A leucine near the end of a helix, with a second leucine beside it, lies at the heart of this site on a ParB-like nuclease domain from Pseudomonadota. The binder is a nanobody that starts out touching both side chains and hydrogen bonding to the backbone around them.

Target sequence: MIKPMITQIFQSVGATLNPESPPLISCQKHLDMNVVRNKMAHFQVFVVRVHDVELRGKRYWLVVDGHHNLAAALLSGKPIKWKEPPRKYQNIMKKYTASELEHFLIQNVTDSPHFYVATGRTVMELL

Starting nanobody: QVQLQESGGGLVQPGGSLRLSCAASGTDLRISVMGWYRQAPGKERELVASILNERLTAYAESVEGRFTISRDNVKNTLYLQMNSLKPEDTAMYYCRDNLRRSWGQGTQVTVSS

All structures and effects here are computed, and none is confirmed by experiment. Numbering runs sequentially along each chain, with no antibody scheme. Each mutant is compared with the baseline, the best design so far.

## R96E and N98Y

In the binder's CDR3, Arg96 and Asn98 hydrogen bond to the target backbone at Gly77 and Leu74, respectively. What do R96E and N98Y do together?

Predicted binding is weaker, and the mutant cannot be placed reliably. Losing those bonds may be why, though neither replacement is isolated.

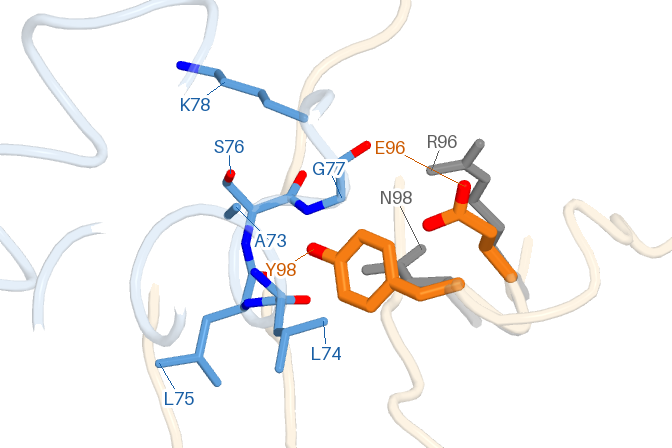
R96E and N98Y overlaid on the earlier pose near target Leu74 and Gly77, with old side chains gray, new ones orange and target residues blue. The close-ups each come from a single predicted structure, whose polar contacts are dashed; a bond that most other predictions lack is treated as absent in the text.

## V33P and L99Y

Binder Val33 in CDR1 touches target Leu74, while Leu99 in CDR3 touches target Leu17. How do V33P and L99Y fare?

Predicted affinity increases, and both enter the baseline. Pro33 still meets Leu74, while Tyr99 reaches target Leu17, Leu74 and Ala118. The nanobody shifts, and its Asp28 gains a salt bridge to target Arg121. The ring may cover more hydrophobic surface, but either replacement could be responsible.

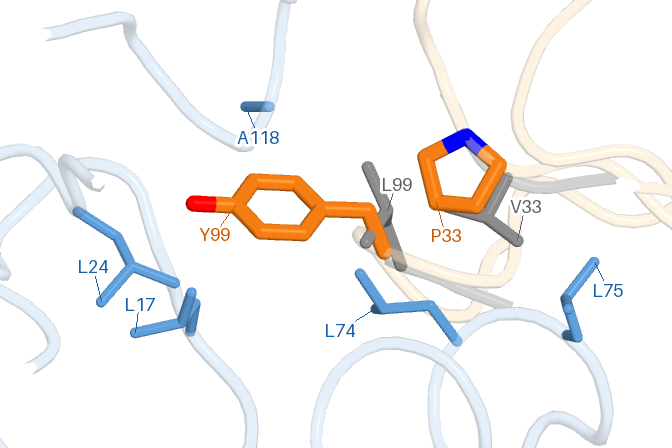
V33P and L99Y near target Leu17, Leu74 and Ala118.

## I31M and I51P

Binder Ile31 in CDR1 lies against target Thr119, Gly120 and Arg121, and Ile51 in CDR2 grazes target Leu75. What follows from I31M and I51P?

Predicted affinity falls sharply, and no dependable complex emerges. Proline may distort the strand leading into CDR2, though methionine could also contribute.

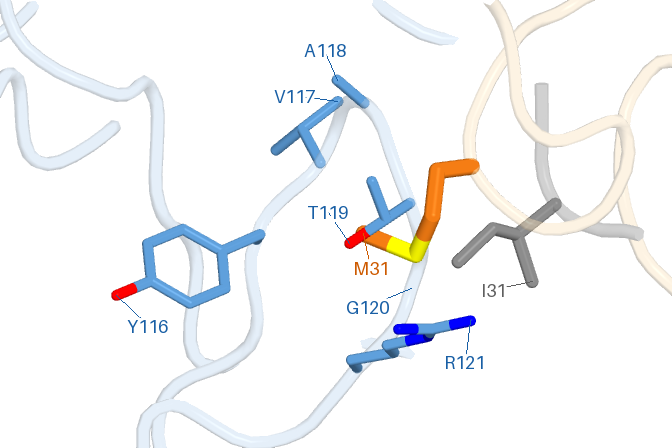
I31M overlaid on the earlier pose near target Thr119, Gly120 and Arg121.

## L56P

Leu56 in the binder's CDR2 rests on target Met33. What does L56P do?

It is predicted to impair binding severely, leaving the nanobody's placement uncertain. Proline probably sacrifices the hydrophobic contact while constraining the loop.

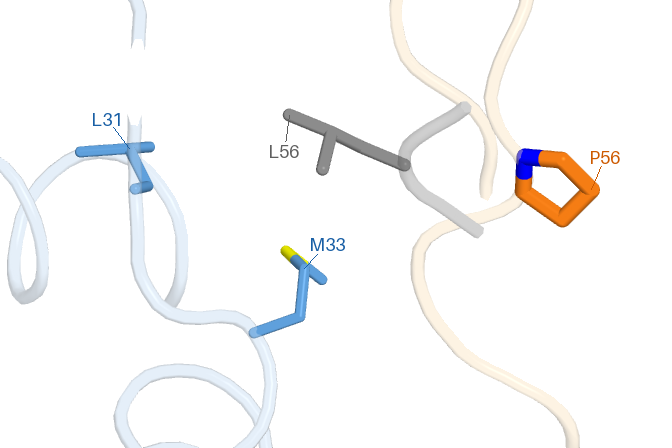
L56P overlaid on the earlier pose near target Leu31 and Met33.

## R30E

Binder Arg30 in CDR1 sits near target Arg121. What happens when R30E reverses its charge?

Predicted binding is stronger, and Glu30 joins the baseline. It forms a salt bridge with Arg121, which gives up its contacts with binder Asp28 and Ile31. Turning repulsion into attraction likely outweighs those losses.

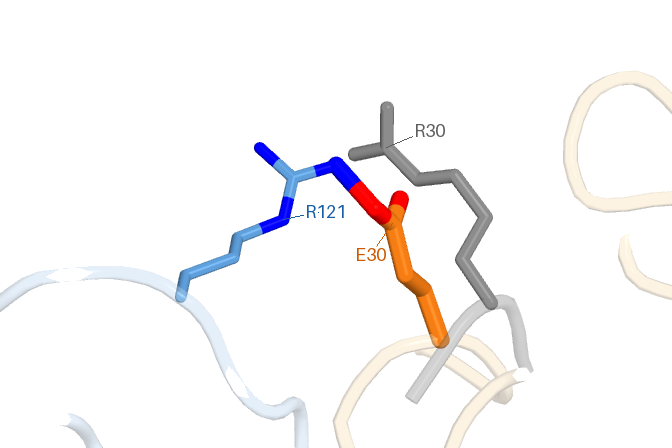
R30E beside target Arg121.

## R55N and N98G

Binder Arg55 in CDR2 brushes target Lys29, while Asn98 bonds to the target's Leu74 backbone and touches Gly77. What comes of R55N with N98G?

Predicted affinity is much lower, with no trustworthy binding arrangement. Glycine removes the bonding side chain and may loosen CDR3, but its effect cannot be separated from that of R55N.

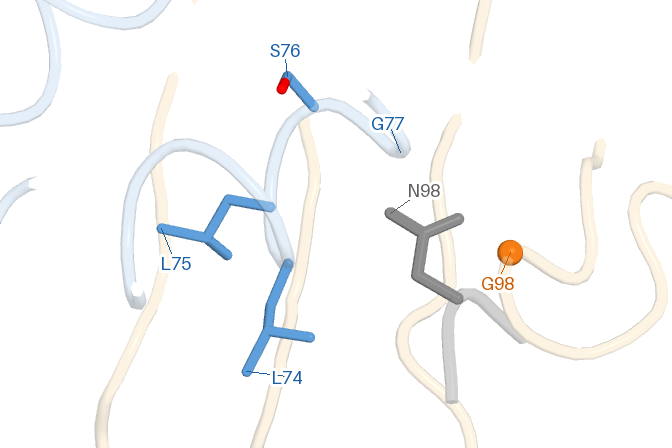
N98G near target Leu74 and Gly77.

## Y99I

In the current baseline, binder Tyr99 leans on target Leu17. Does Y99I change anything?

Predicted affinity is about the same, and tyrosine stays. Isoleucine only skims target Gly14, Thr16, Leu17 and Leu74, and CDR2 loses contact with target Ala71 and Met33. The contacts do not explain why this is tolerated.

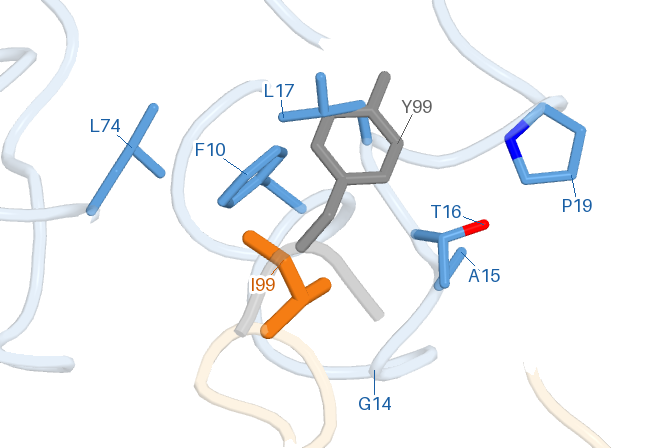
Y99I near target Gly14, Thr16, Leu17 and Leu74.

## Y99H

What if Y99H replaces the same tyrosine, over target Leu17, with a smaller polar ring?

Predicted binding is essentially unchanged, so the baseline stands. Histidine touches Leu17 and bonds to the backbone of target Gly14, while binder Asn98 loses its bond to Leu74. The gains and losses may cancel.

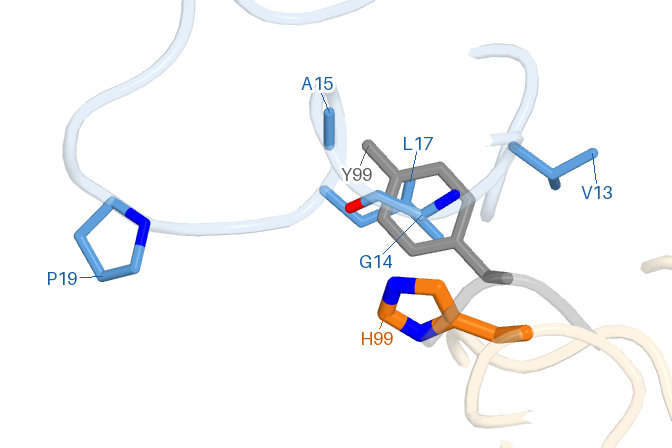
Y99H near target Gly14 and Leu17.

## N53G

Binder Asn53 in CDR2 makes glancing contact with target Ala118, Thr119 and Gly120. How does N53G compare?

Predicted affinity holds level, and the replacement is not kept. Glycine makes no lasting contact, suggesting that the asparagine adds little here.

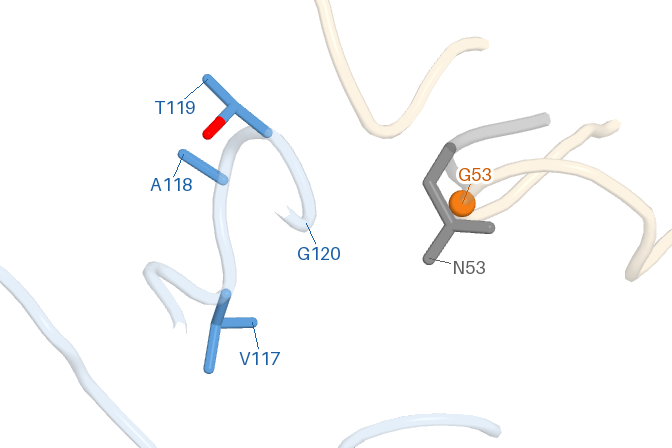
N53G near target Ala118, Thr119 and Gly120.

## L52Y

Binder Leu52 in CDR2 nestles against Ala71, Leu74 and Leu75 on the target helix. What is the effect of L52Y?

It is predicted to weaken binding. Tyrosine touches the same residues and CDR1 even gains contacts, so the contacts alone offer no explanation. Perhaps the ring fits the helix less comfortably than leucine.

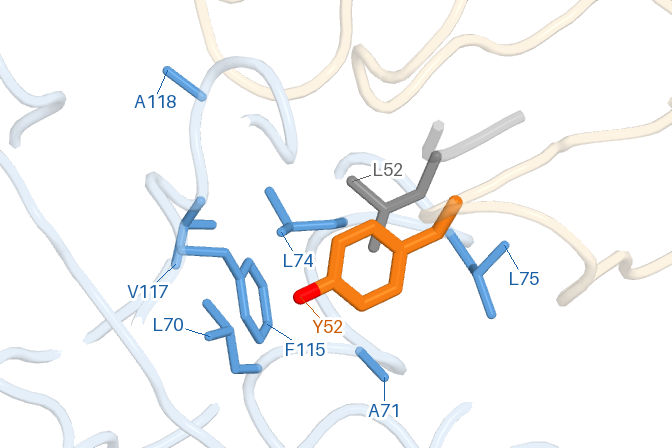
L52Y against target Ala71, Leu74 and Leu75.

## R96L

Binder Arg96 donates a hydrogen bond to the backbone of target Gly77. What does R96L do on its own?

Predicted binding is far weaker, and the mutant has no settled position on the target. Leucine's side chain cannot make that bond, so arginine's reach and polar tip probably matter.

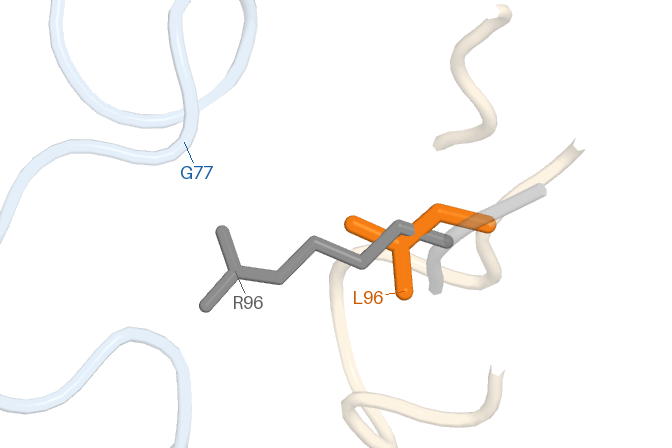
R96L near target Gly77.

## P33V and L56Y

Binder Pro33 touches target Leu74, and binder Leu56 touches target Met33. What happens when P33V restores the original valine alongside L56Y?

Predicted affinity increases greatly, making this the baseline. Val33 keeps the Leu74 contact. Tyr56 lies against target Leu31 and Met33 and hydrogen bonds to the backbone of Lys29 and Leu31. Elsewhere, binder Ser32 gains bonds to the target backbone at Val117 and Ala118. Tyrosine plausibly anchors CDR2 while removing proline frees CDR1, but the gain belongs to the pair.

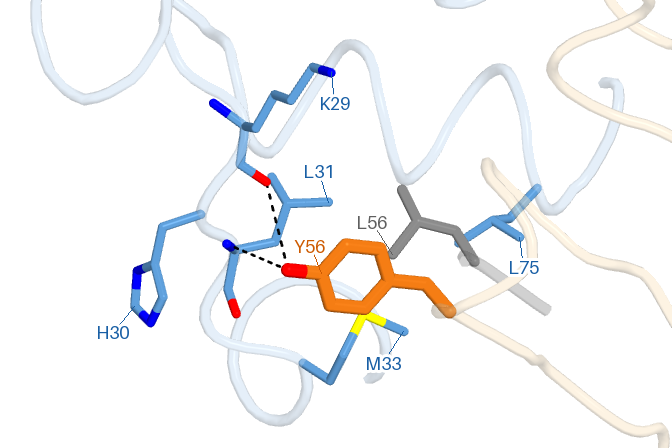
L56Y near target Lys29, Leu31 and Met33.

## A58V

Ala58 in the binder's CDR2 meets Met40 on a target helix. How does the bulkier A58V fare?

It is predicted to improve binding and is carried forward. Valine keeps Met40 and also reaches target Leu75, probably filling a small hydrophobic gap between them.

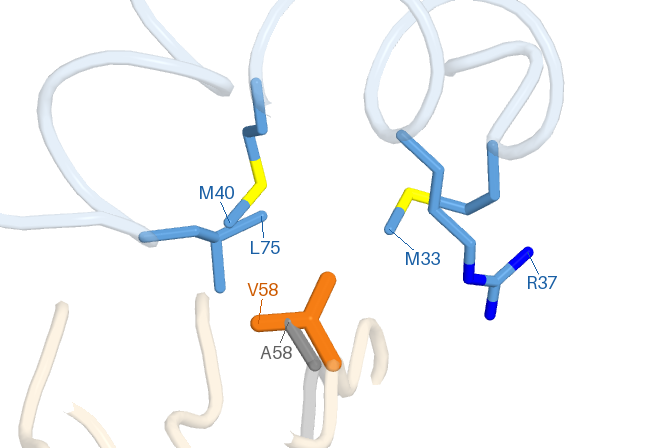
A58V near target Met40 and Leu75.

## V33I and R96A

Binder Val33 sits on target Leu74, and binder Arg96 now only brushes target Gly77. What about V33I with R96A?

Predicted affinity decreases steeply. Ile33 adds contact with target Leu75, but Ala96 has no stable partner and binder Leu52 loses target Ala71. Losing arginine would fit the R96L result, although crowding by isoleucine is also possible.

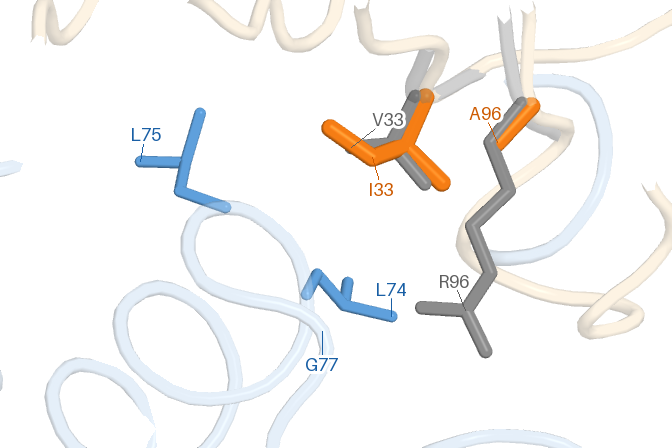
V33I and R96A near target Leu74, Leu75 and Gly77.

## Y56T

Binder Tyr56 bonds to the target backbone at Lys29 and Leu31 and touches Met33. What does Y56T, with its hydroxyl on a shorter side chain, do?

Predicted binding is much weaker. Threonine touches target Met33 and Leu75 but makes neither bond. The nanobody shifts, and its Ser32 loses bonds too. Threonine seems too short to reach the target loop.

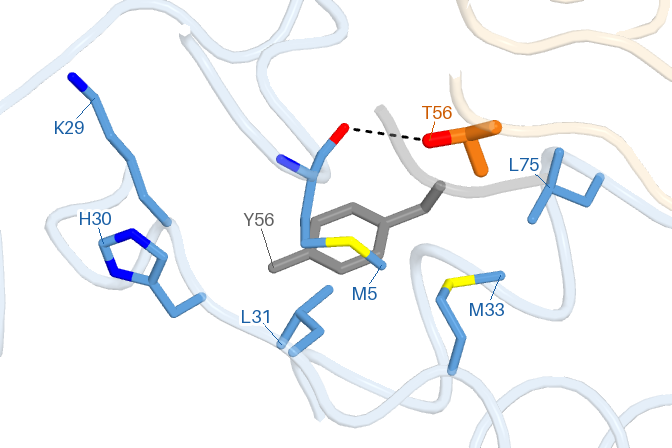
Y56T near target Lys29, Leu31, Met33 and Leu75.

## I51S

Binder Ile51 has only marginal contact with target Leu75. Does I51S matter?

It is predicted to weaken binding greatly. Serine's contact with Leu75 is just as faint, but the backbone of binder Thr57 loses a hydrogen bond to target Arg37. Isoleucine may support CDR2 from within the fold, which would also fit the earlier mutant containing I51P.

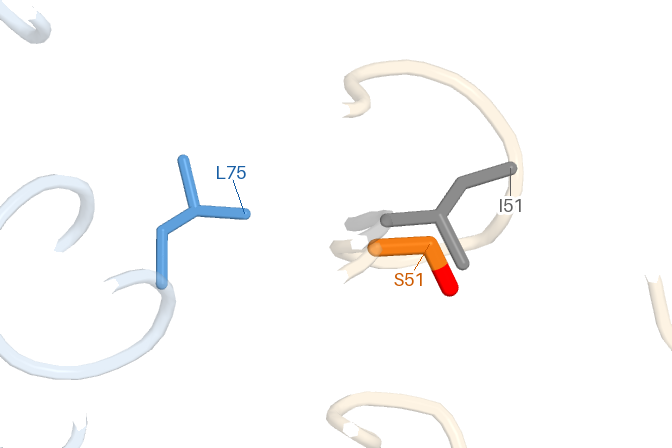
I51S near target Leu75.

## L52S and V58A

Binder Leu52 and Val58 both touch target Leu75, and meet Ala71 and Met40, respectively. What results from L52S with V58A?

Predicted affinity is far lower, and no convincing complex forms. V58A undoes an earlier gain, and serine probably strips more hydrophobic cover from the helix, though its share is unknown.

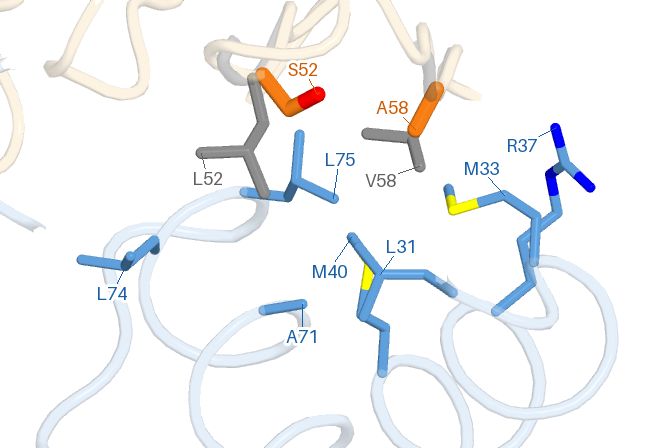
L52S and V58A overlaid on the earlier pose near target Met40, Ala71 and Leu75.

## Y99V

Binder Tyr99 now spans target Leu17, Val117 and Ala118. How does Y99V compare?

It is predicted to impair binding heavily. Valine touches target Ile9 and Leu17 but misses Val117 and Ala118, and binder Thr57 loses its bond to Arg37. Isoleucine and histidine are tolerated in an earlier baseline where tyrosine rests on Leu17 alone, so the ring may matter more once it bridges both target loops.

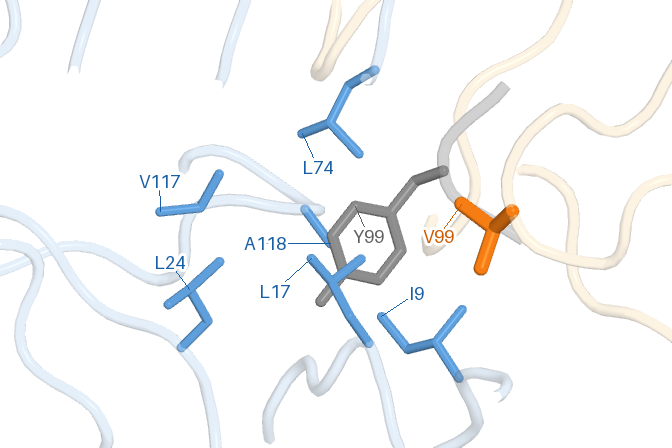
Y99V near target Ile9, Leu17, Val117 and Ala118.

## Y56F

Binder Tyr56 offers its ring to target Leu31 and Met33, and its hydroxyl to the nearby backbone. What if Y56F removes just the hydroxyl?

Predicted affinity drops markedly. Phenylalanine preserves the ring contacts but loses the bonds to target Lys29 and Leu31, strongly suggesting that they account for much of tyrosine's value.

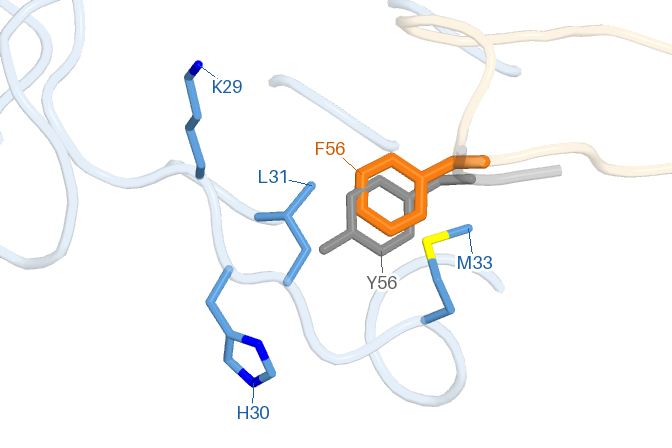
Y56F near target Lys29, Leu31 and Met33.

## What this target wants

The best design is the baseline reached with A58V. It differs from the start by R30E, L56Y, A58V and L99Y, and its predicted binding is far stronger, with a confidently modelled interface.

Final nanobody: QVQLQESGGGLVQPGGSLRLSCAASGTDLEISVMGWYRQAPGKERELVASILNERYTVYAESVEGRFTISRDNVKNTLYLQMNSLKPEDTAMYYCRDNYRRSWGQGTQVTVSS

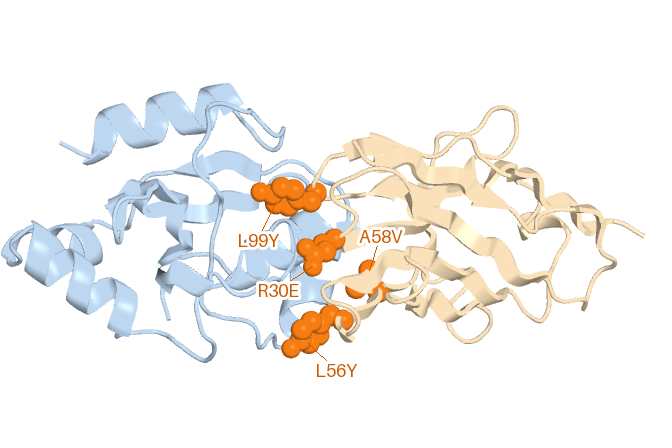
The final complex, with the target pale blue, the binder pale orange and side chains that differ from the start as orange spheres.

The predictions favor moderately sized hydrophobic side chains at binder positions 33, 52 and 58, around target Leu74 and Leu75. Polar groups surround this core and bond to the target backbone: binder Tyr37, Ser50, Asn98 and Arg101 at the helix end, Ser32 at Val117 and Ala118, and, best supported by the mutants, Tyr56 at Lys29 and Leu31. At the edges, they favor glutamate at binder position 30 opposite target Arg121, and tyrosine at 99 to bridge the target loops.

They also favor keeping binder Ile51 and Arg96, despite their sparse final contacts. They argue against a positive charge at 30, a bulky ring at 52, valine at 99, and any side chain at 56 that lacks tyrosine's reach or its hydroxyl.